The target is a PqqD family peptide modification chaperone from Clostridium sp.

Target sequence: MLNLESKVIVNKTIETMDIDNEKAMIDLDTGKYYTLNETATVIWDCINSNCSVGDVVEKLISIYEIDIDECIENVNLFLEELEGNGLLKIG

Starting nanobody binder, numbered sequentially along the chain: QVQLVESGGGLVQPGGSLRLSCAASGFISRIEAMAWFRQAPGKEREGVSWLFARVDPTTYVDSVKDRFTISRHNANNTVYLQMNMLKPEDTAIYYCAAFVKTGEAGLDEPEEYWGQGTQVTVSS

Folding the sequences together gives this model.
């Protein structure tokens, strides 16, 4: 399980708003607006609780019927997308 | 498509107030959020305030907190920006923006629609 102990640091200039089970996000530095679907919101909320990539994967497997290796890959791709948009830092 | 028309700009003295209006028309039922942006001479366009279609809390950048208020009137699909305690630094073209969800992707960048802008000038 690649890098399950990795921690992520959320960009503190991101303002969020809960809309049902989804999330709206604003980067106050750039003014860009984003939305997260229901699954992405679960991931985001977990990483904001000071959890590791492994914690996120464990949470998702508890909710969804998904292969663990597929889950790890999807989580990593999503986190890379967030990092590419400046919404978090992987460290 | 969404069309946005701003109004309410003008010349005002420091310490004064203005109320900007943004009327939305077209496919407005899909608007998830509306916002005000501004662009001062020689500067990049920056966000000012955001309002969300389905929830009450609003968001402001620090430089306008406690002076500006964003609000909406759902019956006429209009969003307002009440600007109080205006400073020369608030001089800018103010733009209304609307954000429309484009899909169901995990991270989505909504489609953006912009108004023509309205000039606000704060000087003696």
């Amino acid at each position: 399980m690649l890098n399950l102990e990795s921690k992520v640091i959320v960009n503190k200039t991101i303002e969020t708003m809960d809309i049902d089970n989804e999330k709206a996000m604003i980067d106050l530095d750039t003014g860009k607006y984003y939305t997260l679907n229901e699954t992405a919101t679960v991931i985001w909320d977990c990483i904001n609780s000071n959890c590791s990539v492994g914690d996120v994967v464990e949470k998702l497997i508890s909710i969804y019927e998904i292969d663990i290796d597929e889950c790890i890959e999807n989580v990593n791709l999503f986190l890379e997308e967030l990092e590419g948009n400046g919404l978090l830092k992987i460290g | 498509q969404v069309q946005l028309v701003e109004s309410g700009g003008g010349l005002v003295q420091p310490g004064g107030s203005l109320r900007l209006s943004c009327a939305a028309s077209g496919f407005i039922s899909r608007i998830e959020a509306m916002a005000w942006f501004r662009q001062a001479p020689g500067k990049e366009r920056e966000g000012v305030s955001w309002l969300f279609a389905r929830v009450d809390p609003t968001t402001y950048v620090d430089s306008v907190k406690d002076r500006f208020t964003i609000s909406r009137h759902n019956a006429n699909n209009t969003v307002y920006l009440q600007m109080n305690m205006l400073k020369p630094e608030d001089t800018a073209i103010y733009y209304c923006a609307a954000f429309v969800k484009t899909g169901e992707a995990g991270l989505d960048e909504p489609e953006e629609y912009w108004g023509q802008g309205t000039q606000v000038t704060v000087s003696s």

Each binding outcome is computed from a predicted structure, and neither is measured.

Q: Do the binder edits Val55Ile, Lys101Arg and Pro110Leu enhance predicted binding?

A: No, they greatly diminish it. In the starting design, Val55 in CDR2 touches target Met17 and Ile19, while in CDR3 Lys101 forms a salt bridge with target Glu22 and Pro110 rests on target Tyr33. The variant cannot be placed reliably, so its contacts offer no explanation. The starting design remains the reference, the best so far, on which each step builds.

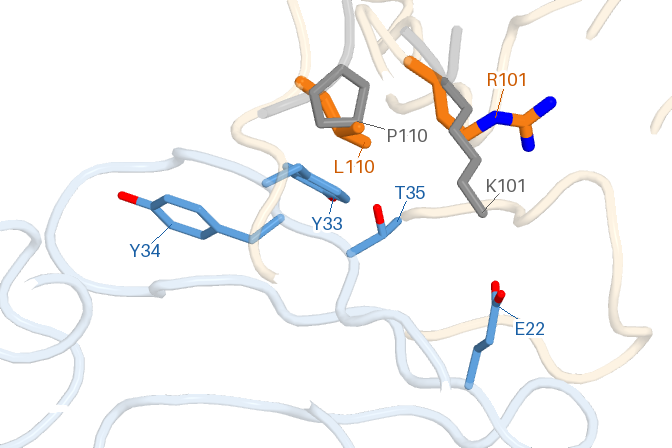
Pro110Leu and Lys101Arg, with old side chains in gray, new ones in orange, and target Glu22, Tyr33, Tyr34 and Thr35 in blue. Dashes in these pictures mark polar contacts in a single prediction; the discussion ignores those that don't recur across predictions.

Q: Could you tell me whether Trp50Val, Ala105Leu and Glu109Gly tend to improve or spoil predicted binding?

A: They tend to spoil it badly, leaving no dependable binding arrangement. Trp50 covers target Ile26, Leu28 and Gly31, Glu109 lies against target Tyr34, and Ala105 only grazes target Asn37. Shrinking the first two plausibly removes useful contact surface.

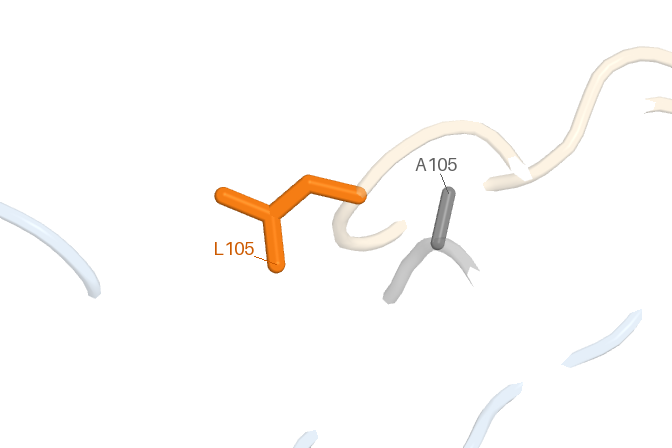
Close-up of the binder's Ala105Leu edit.

Q: How would you rate Phe52Trp, Val55Phe and Glu109Trp?

A: Very harmful to predicted binding, most likely. Phe52 sits among target Met17, Ala24, Ile26 and Tyr33, and the other two positions already touch the target. Three larger side chains may crowd the interface, though the modelled complex is too uncertain to show it.

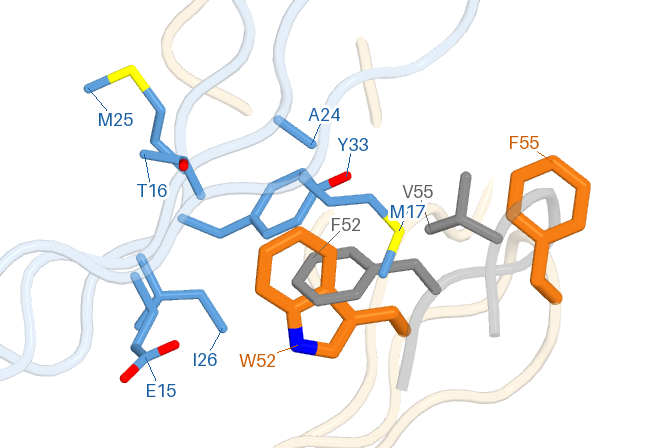
Phe52Trp and Val55Phe with target Met17, Ala24, Ile26 and Tyr33.

Q: Is predicted binding enhanced by Phe52Trp, Phe99Ile and Gly106Ser?

A: No, it is diminished. Trp52 keeps the same neighbours, and Ile99 still meets target Tyr33. Ser106 retains glycine's backbone hydrogen bond to target Asn37 and adds contact with target Phe78. These contacts do not explain the decline.

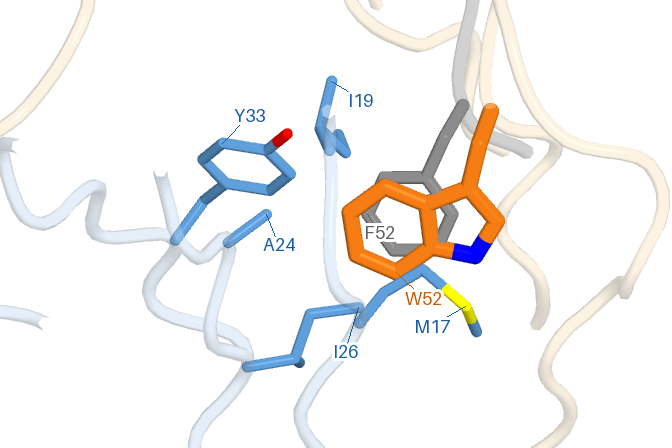
Phe52Trp among target Met17, Ile19, Ala24, Ile26 and Tyr33.

Q: Do Ala33Trp, Thr59Phe and Leu107Tyr tend to improve or spoil modelled binding?

A: They spoil it severely, and no credible complex emerges. In the reference, Ala33 touches target Tyr33, Thr59 touches target Ile26, and Leu107 nestles among target Tyr34, Leu36, Glu81, Leu82 and Leu87, a largely hydrophobic pocket. Aromatic rings may be too bulky at any of these sites.

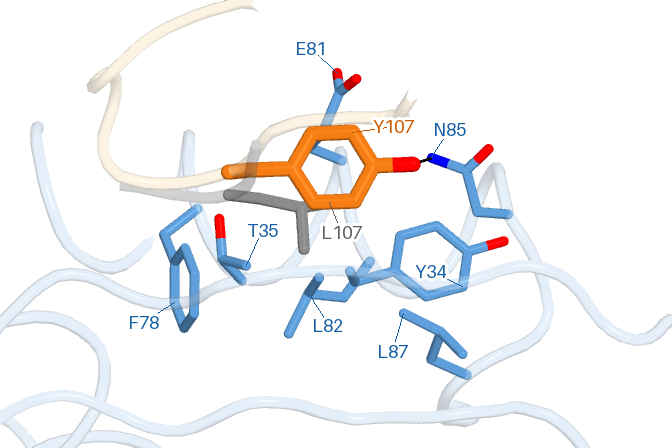
Leu107Tyr with target Tyr34, Phe78, Glu81, Leu82 and Leu87.

Q: How do Glu32Asp, Pro57Ala, Leu107Thr and Pro110Gln rate?

A: Most likely very harmful to computed binding. Asp32 gains a hydrogen bond to target Tyr33, while Ala57 and Gln110 preserve contact with target Met17 and Tyr33, respectively. Thr107 hydrogen-bonds to target Glu81 but loses target Tyr34, Leu36 and Leu87, and CDR3's backbone bonds to target Asn37 disappear. New polar contacts seem a poor trade for a filled pocket and an anchored loop.

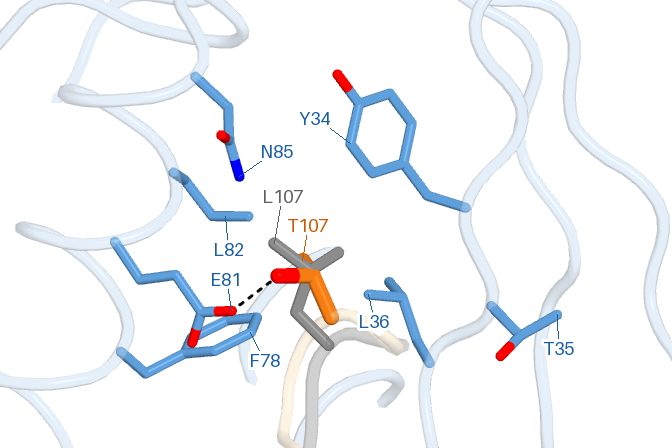
Leu107Thr with target Tyr34, Leu36, Glu81 and Leu82.

Q: Is modelled binding enhanced by Arg54Lys, Phe99His and Gly106Ala?

A: Yes, it is enhanced. Lys54 stays against target Ile19 and adds a salt bridge to target Asp20, while His99 keeps a ring on target Tyr33. Ala106 preserves the backbone bond to target Asn37, and its methyl group reaches Phe78 on a target helix. Either new contact could contribute, and all three edits enter the reference.

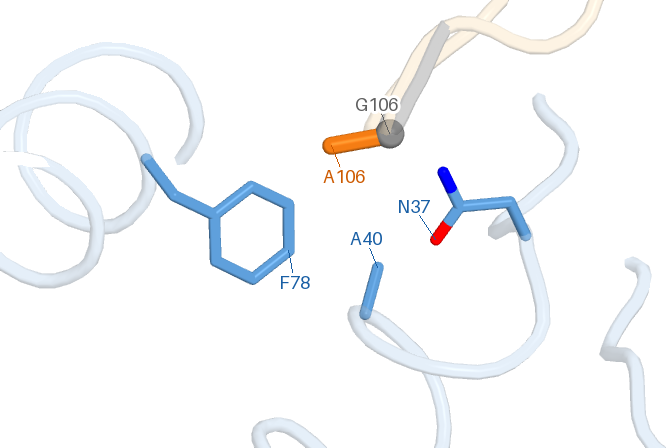
Gly106Ala beside target Asn37, Ala40 and Phe78.

Q: Would Pro57Tyr, Ala106Gly and Pro110Glu be expected to improve or spoil binding?

A: They are expected to spoil it considerably. Tyr57 adds a hydrogen bond to target Glu15, and Glu110 a backbone bond to target Tyr33. However, Gly106 gives up target Phe78, and the bridge from Lys54 to target Asp20 is among other losses that may outweigh the gains.

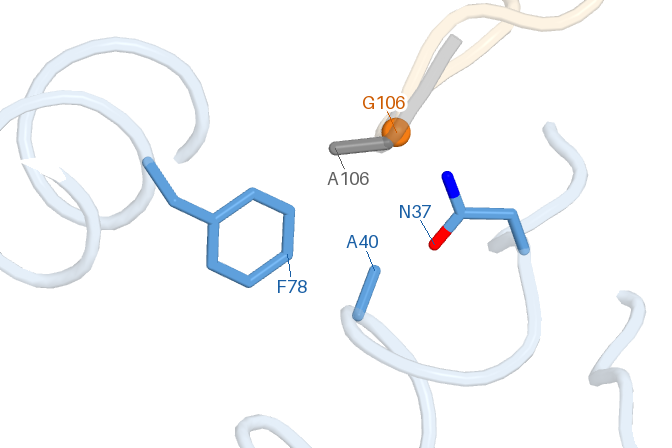
Ala106Gly beside target Asn37, Ala40 and Phe78.

Q: What is your rating of Glu104Tyr, Asp108Tyr and Pro110Leu?

A: Beneficial to predicted binding, most likely. Leu110 lies against target Tyr33 and Tyr34 and gains a backbone hydrogen bond with the former. Unlike proline, leucine has a backbone NH, which may suit pairing with this target strand. Tyr108 keeps the backbone bond to target Thr35, whereas Tyr104 loses the bond to target Asn37. Elsewhere, Glu109 gains a salt bridge to target Lys32 as Lys54 loses its own.

All three edits are carried forward. None earns sole credit, particularly as Pro110Leu also appears in the unsuccessful first step.

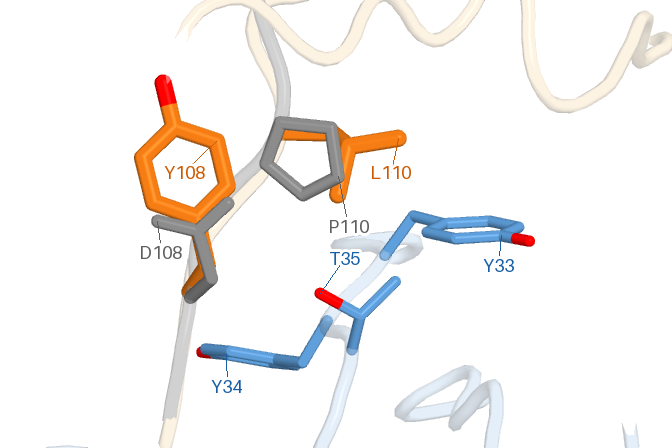
Pro110Leu and Asp108Tyr along target Tyr33, Tyr34 and Thr35.

Q: Do Val55Ile, Pro57Gly and Thr58Ile enhance computed binding?

A: No, it falls sharply. Ile55 meets target Met17 and Ile19 more fully than valine does, but Gly57 loses most of proline's contact with that methionine, and Ile58 only brushes it. These small shifts do not account for so large a drop.

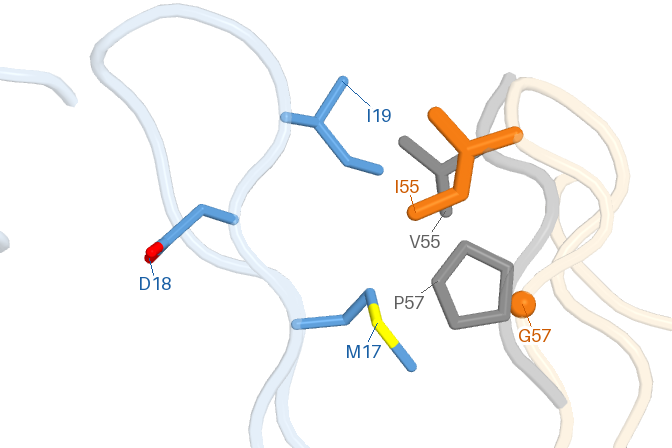
Val55Ile and Pro57Gly near target Met17, Asp18 and Ile19.

Q: Can you say whether Ala33Val, Phe52Val, Ala53Leu and Thr102Leu improve or spoil predicted binding?

A: They tend to spoil it greatly. In the reference, Ala33 and Phe52 both touch target Tyr33, while Ala53 and Thr102 have no consistent target partner. The variant's position on the target is uncertain, so the cause stays open.

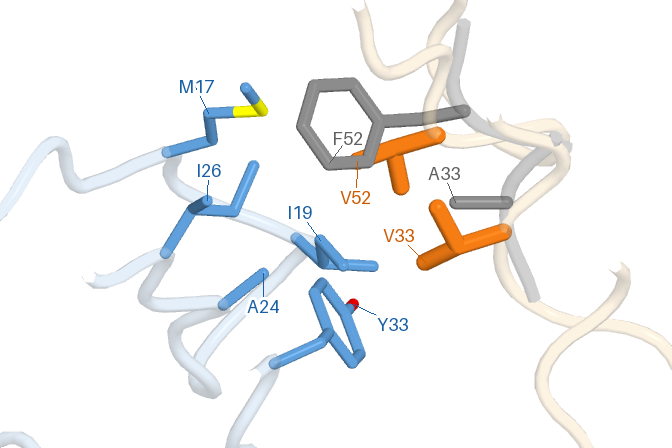
Phe52Val and Ala33Val with target Met17, Ile26 and Tyr33.

Q: How would you rate Ala106Tyr, Leu107Met and Leu110Tyr?

A: Very harmful to modelled binding, most likely, with no trustworthy placement. The edits alter the CDR3 residues facing target Phe78, the hydrophobic pocket and the target's Tyr33 strand all at once. Longer or bulkier side chains may not fit where the two backbones run so close.

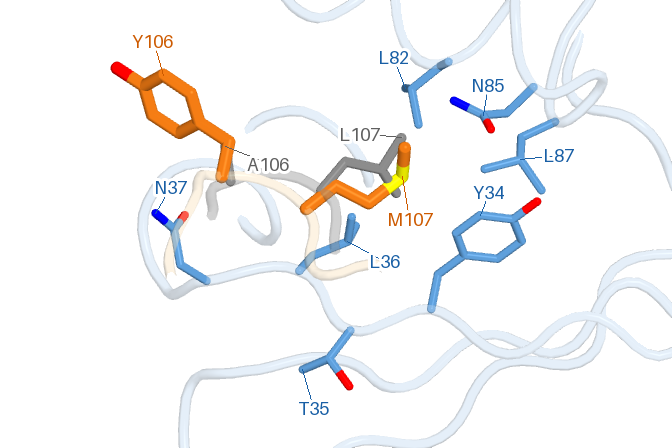
Leu107Met and Ala106Tyr with target Tyr34, Leu36, Asn37 and Leu82.

Q: Is predicted binding enhanced by Glu32Ile, Val55Ile, Ala105Ser and Leu107Lys?

A: No, it is much diminished. Glu32 rests on target Tyr33, and Val55 and Ala105 make only glancing contacts, but Leu107 fills the pocket. Burying a charged lysine there is a plausible cost, although no reliable structure confirms it.

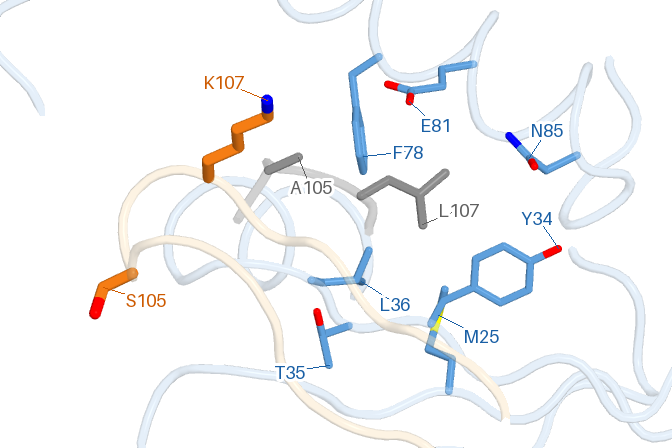
Leu107Lys and Ala105Ser, overlaid on the reference's pose, with target Tyr34, Leu36, Phe78 and Glu81.

Q: Do Thr59Ser, Ala105Val and Leu110Asp tend to improve or spoil computed binding?

A: They spoil it badly, and the binder finds no clear position. Thr59 touches target Glu15, Ala105 skims target Asn37, and Leu110 lies on target Tyr33 and Tyr34. A short, charged aspartate probably covers those rings less well than leucine.

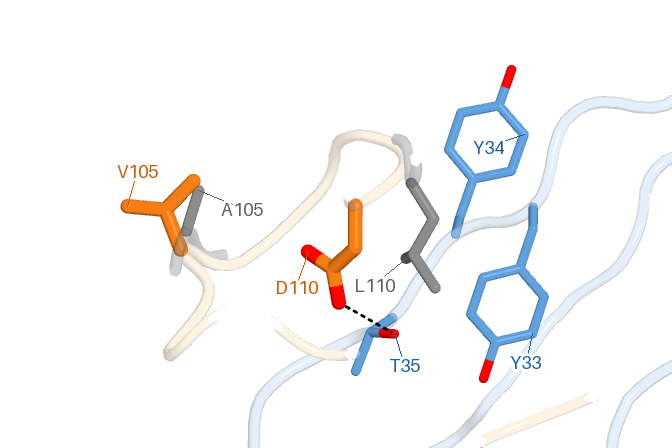
Leu110Asp and Ala105Val with target Tyr33, Tyr34 and Thr35.

Q: How do Phe52Val, Val55Ile, Pro57Gly and Lys101Arg rate?

A: Most likely beneficial to predicted binding. Val52 keeps target Met17 and Tyr33 but releases target Ile26. Ile55 settles against target Met17 and Ile19, Gly57 retains little contact, and Arg101 preserves a hydrogen bond to target Thr35. Lys54 regains its bridge to target Asp20, while Glu109 loses its bridge to target Lys32.

All four edits join the reference, although each also appears in an earlier losing combination. Their value seems to depend on their neighbours: perhaps the smaller Val52 lets CDR2 settle around the larger Ile55.

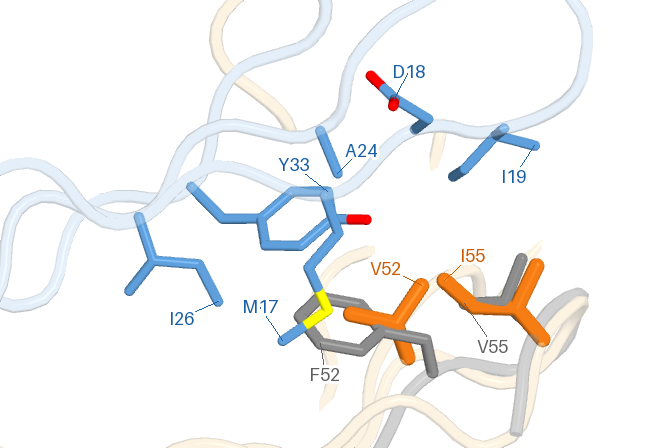
Phe52Val and Val55Ile with target Met17, Ile19, Ile26 and Tyr33.

Q: Do Ala106Leu, Leu107Arg and Glu112Ser enhance modelled binding?

A: No, they strongly diminish it. Leu106 keeps alanine's contacts and adds target Thr39, and Ser112 sheds only marginal ones. Arg107 forms a salt bridge with target Glu81 but abandons target Tyr34, Leu36, Leu82 and Leu87. The charge pair apparently cannot replace that hydrophobic burial.

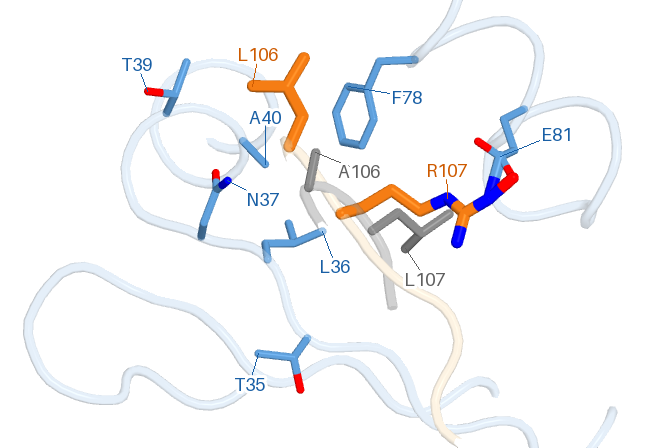
Leu107Arg and Ala106Leu with target Leu36, Thr39, Phe78 and Glu81.

Q: Would Glu32Lys, Ile55Met, Ala105Thr and Ala106Gly improve or spoil predicted binding?

A: They tend to spoil it severely, leaving the complex unresolved. Glu32 and Ala105 hardly reach the target, so suspicion falls on disturbing Ile55's fit against target Met17 and Ile19, or on removing the methyl group that meets target Phe78. The charge reversal could also matter.

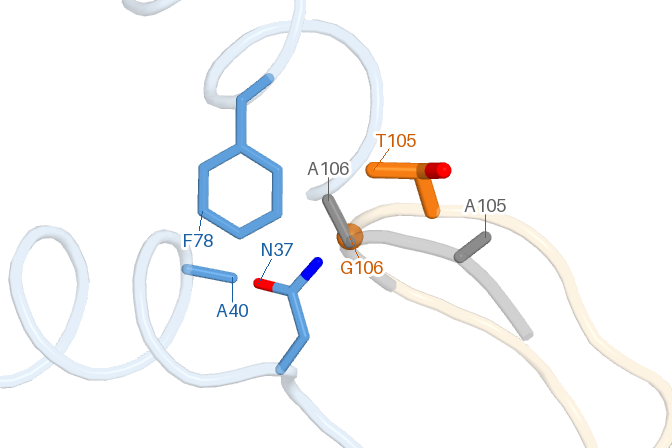
Ala106Gly and Ala105Thr near target Asn37, Ala40 and Phe78.

Q: What is your rating of Val52Leu, Tyr108Ile and Glu109Ser?

A: Very harmful to computed binding, most likely. Leu52 still touches target Met17 and Tyr33, and Ile108 keeps the backbone bond to target Thr35. Ser109 holds on to target Tyr34 but loses target Lys32, a modest change that leaves the size of the decline unexplained.

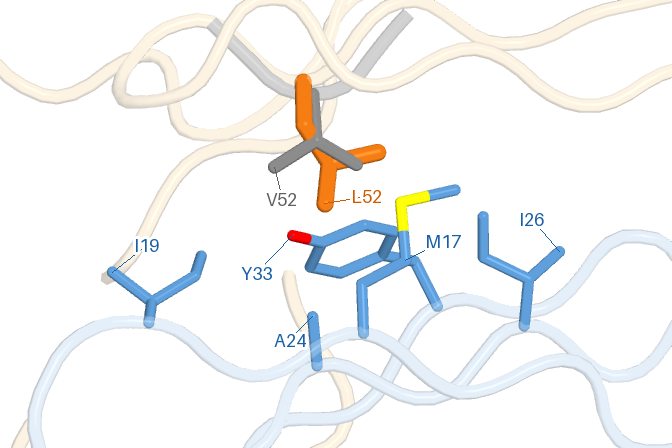
Val52Leu among target Met17, Ile19, Ala24, Ile26 and Tyr33.

The best design overall carries Phe52Val, Arg54Lys, Val55Ile, Pro57Gly, Phe99His, Lys101Arg, Glu104Tyr, Gly106Ala, Asp108Tyr and Pro110Leu. It has a confidently modelled interface and is predicted to bind far better than the starting design.

Final sequence: QVQLVESGGGLVQPGGSLRLSCAASGFISRIEAMAWFRQAPGKEREGVSWLVAKIDGTTYVDSVKDRFTISRHNANNTVYLQMNMLKPEDTAIYYCAAHVRTGYAALYELEEYWGQGTQVTVSS

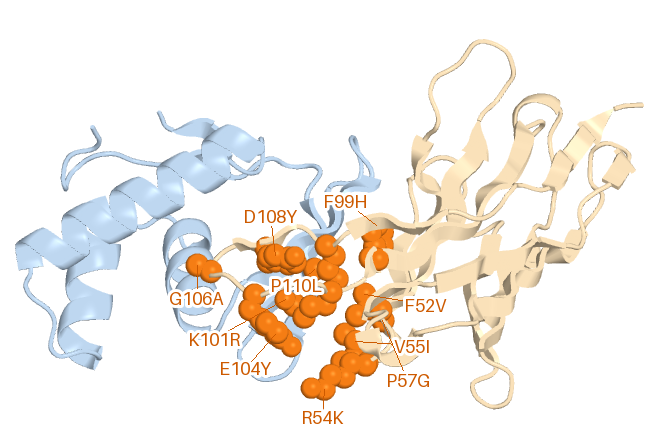
The whole final complex, with the target in pale blue, the binder in pale orange and side chains that differ from the start as orange spheres.

Q: What does this target want from a binder?

A: The predictions favor a CDR3 whose backbone at positions 106, 108 and 110 pairs with target Asn37, Thr35 and Tyr33. Along it, they favor a small alanine at 106 against target Phe78, leucine at 107 in the hydrophobic pocket, glutamate at 109 along target Lys32 and Tyr34, and leucine at 110 on target Tyr33. Binder Ala33 and His99 also meet that ring, and Arg101 hydrogen-bonds to target Thr35.

In CDR2, they favor hydrophobic cover for the target's strands: Trp50 over target Ile26 and nearby Leu28, and Val52 with Ile55 around target Met17. Binder Lys54 adds a positive charge beside target Asp20.

Because every edit comes in a group, these preferences are inferences. The clearest thing to avoid is replacing binder Leu107, since every variant that does so fares far worse, even with a new hydrogen bond or salt bridge. The predictions also discourage polar or charged side chains at binder position 110, glycine or bulk at 106, replacing Glu109, and crowding several large aromatic rings onto existing contacts.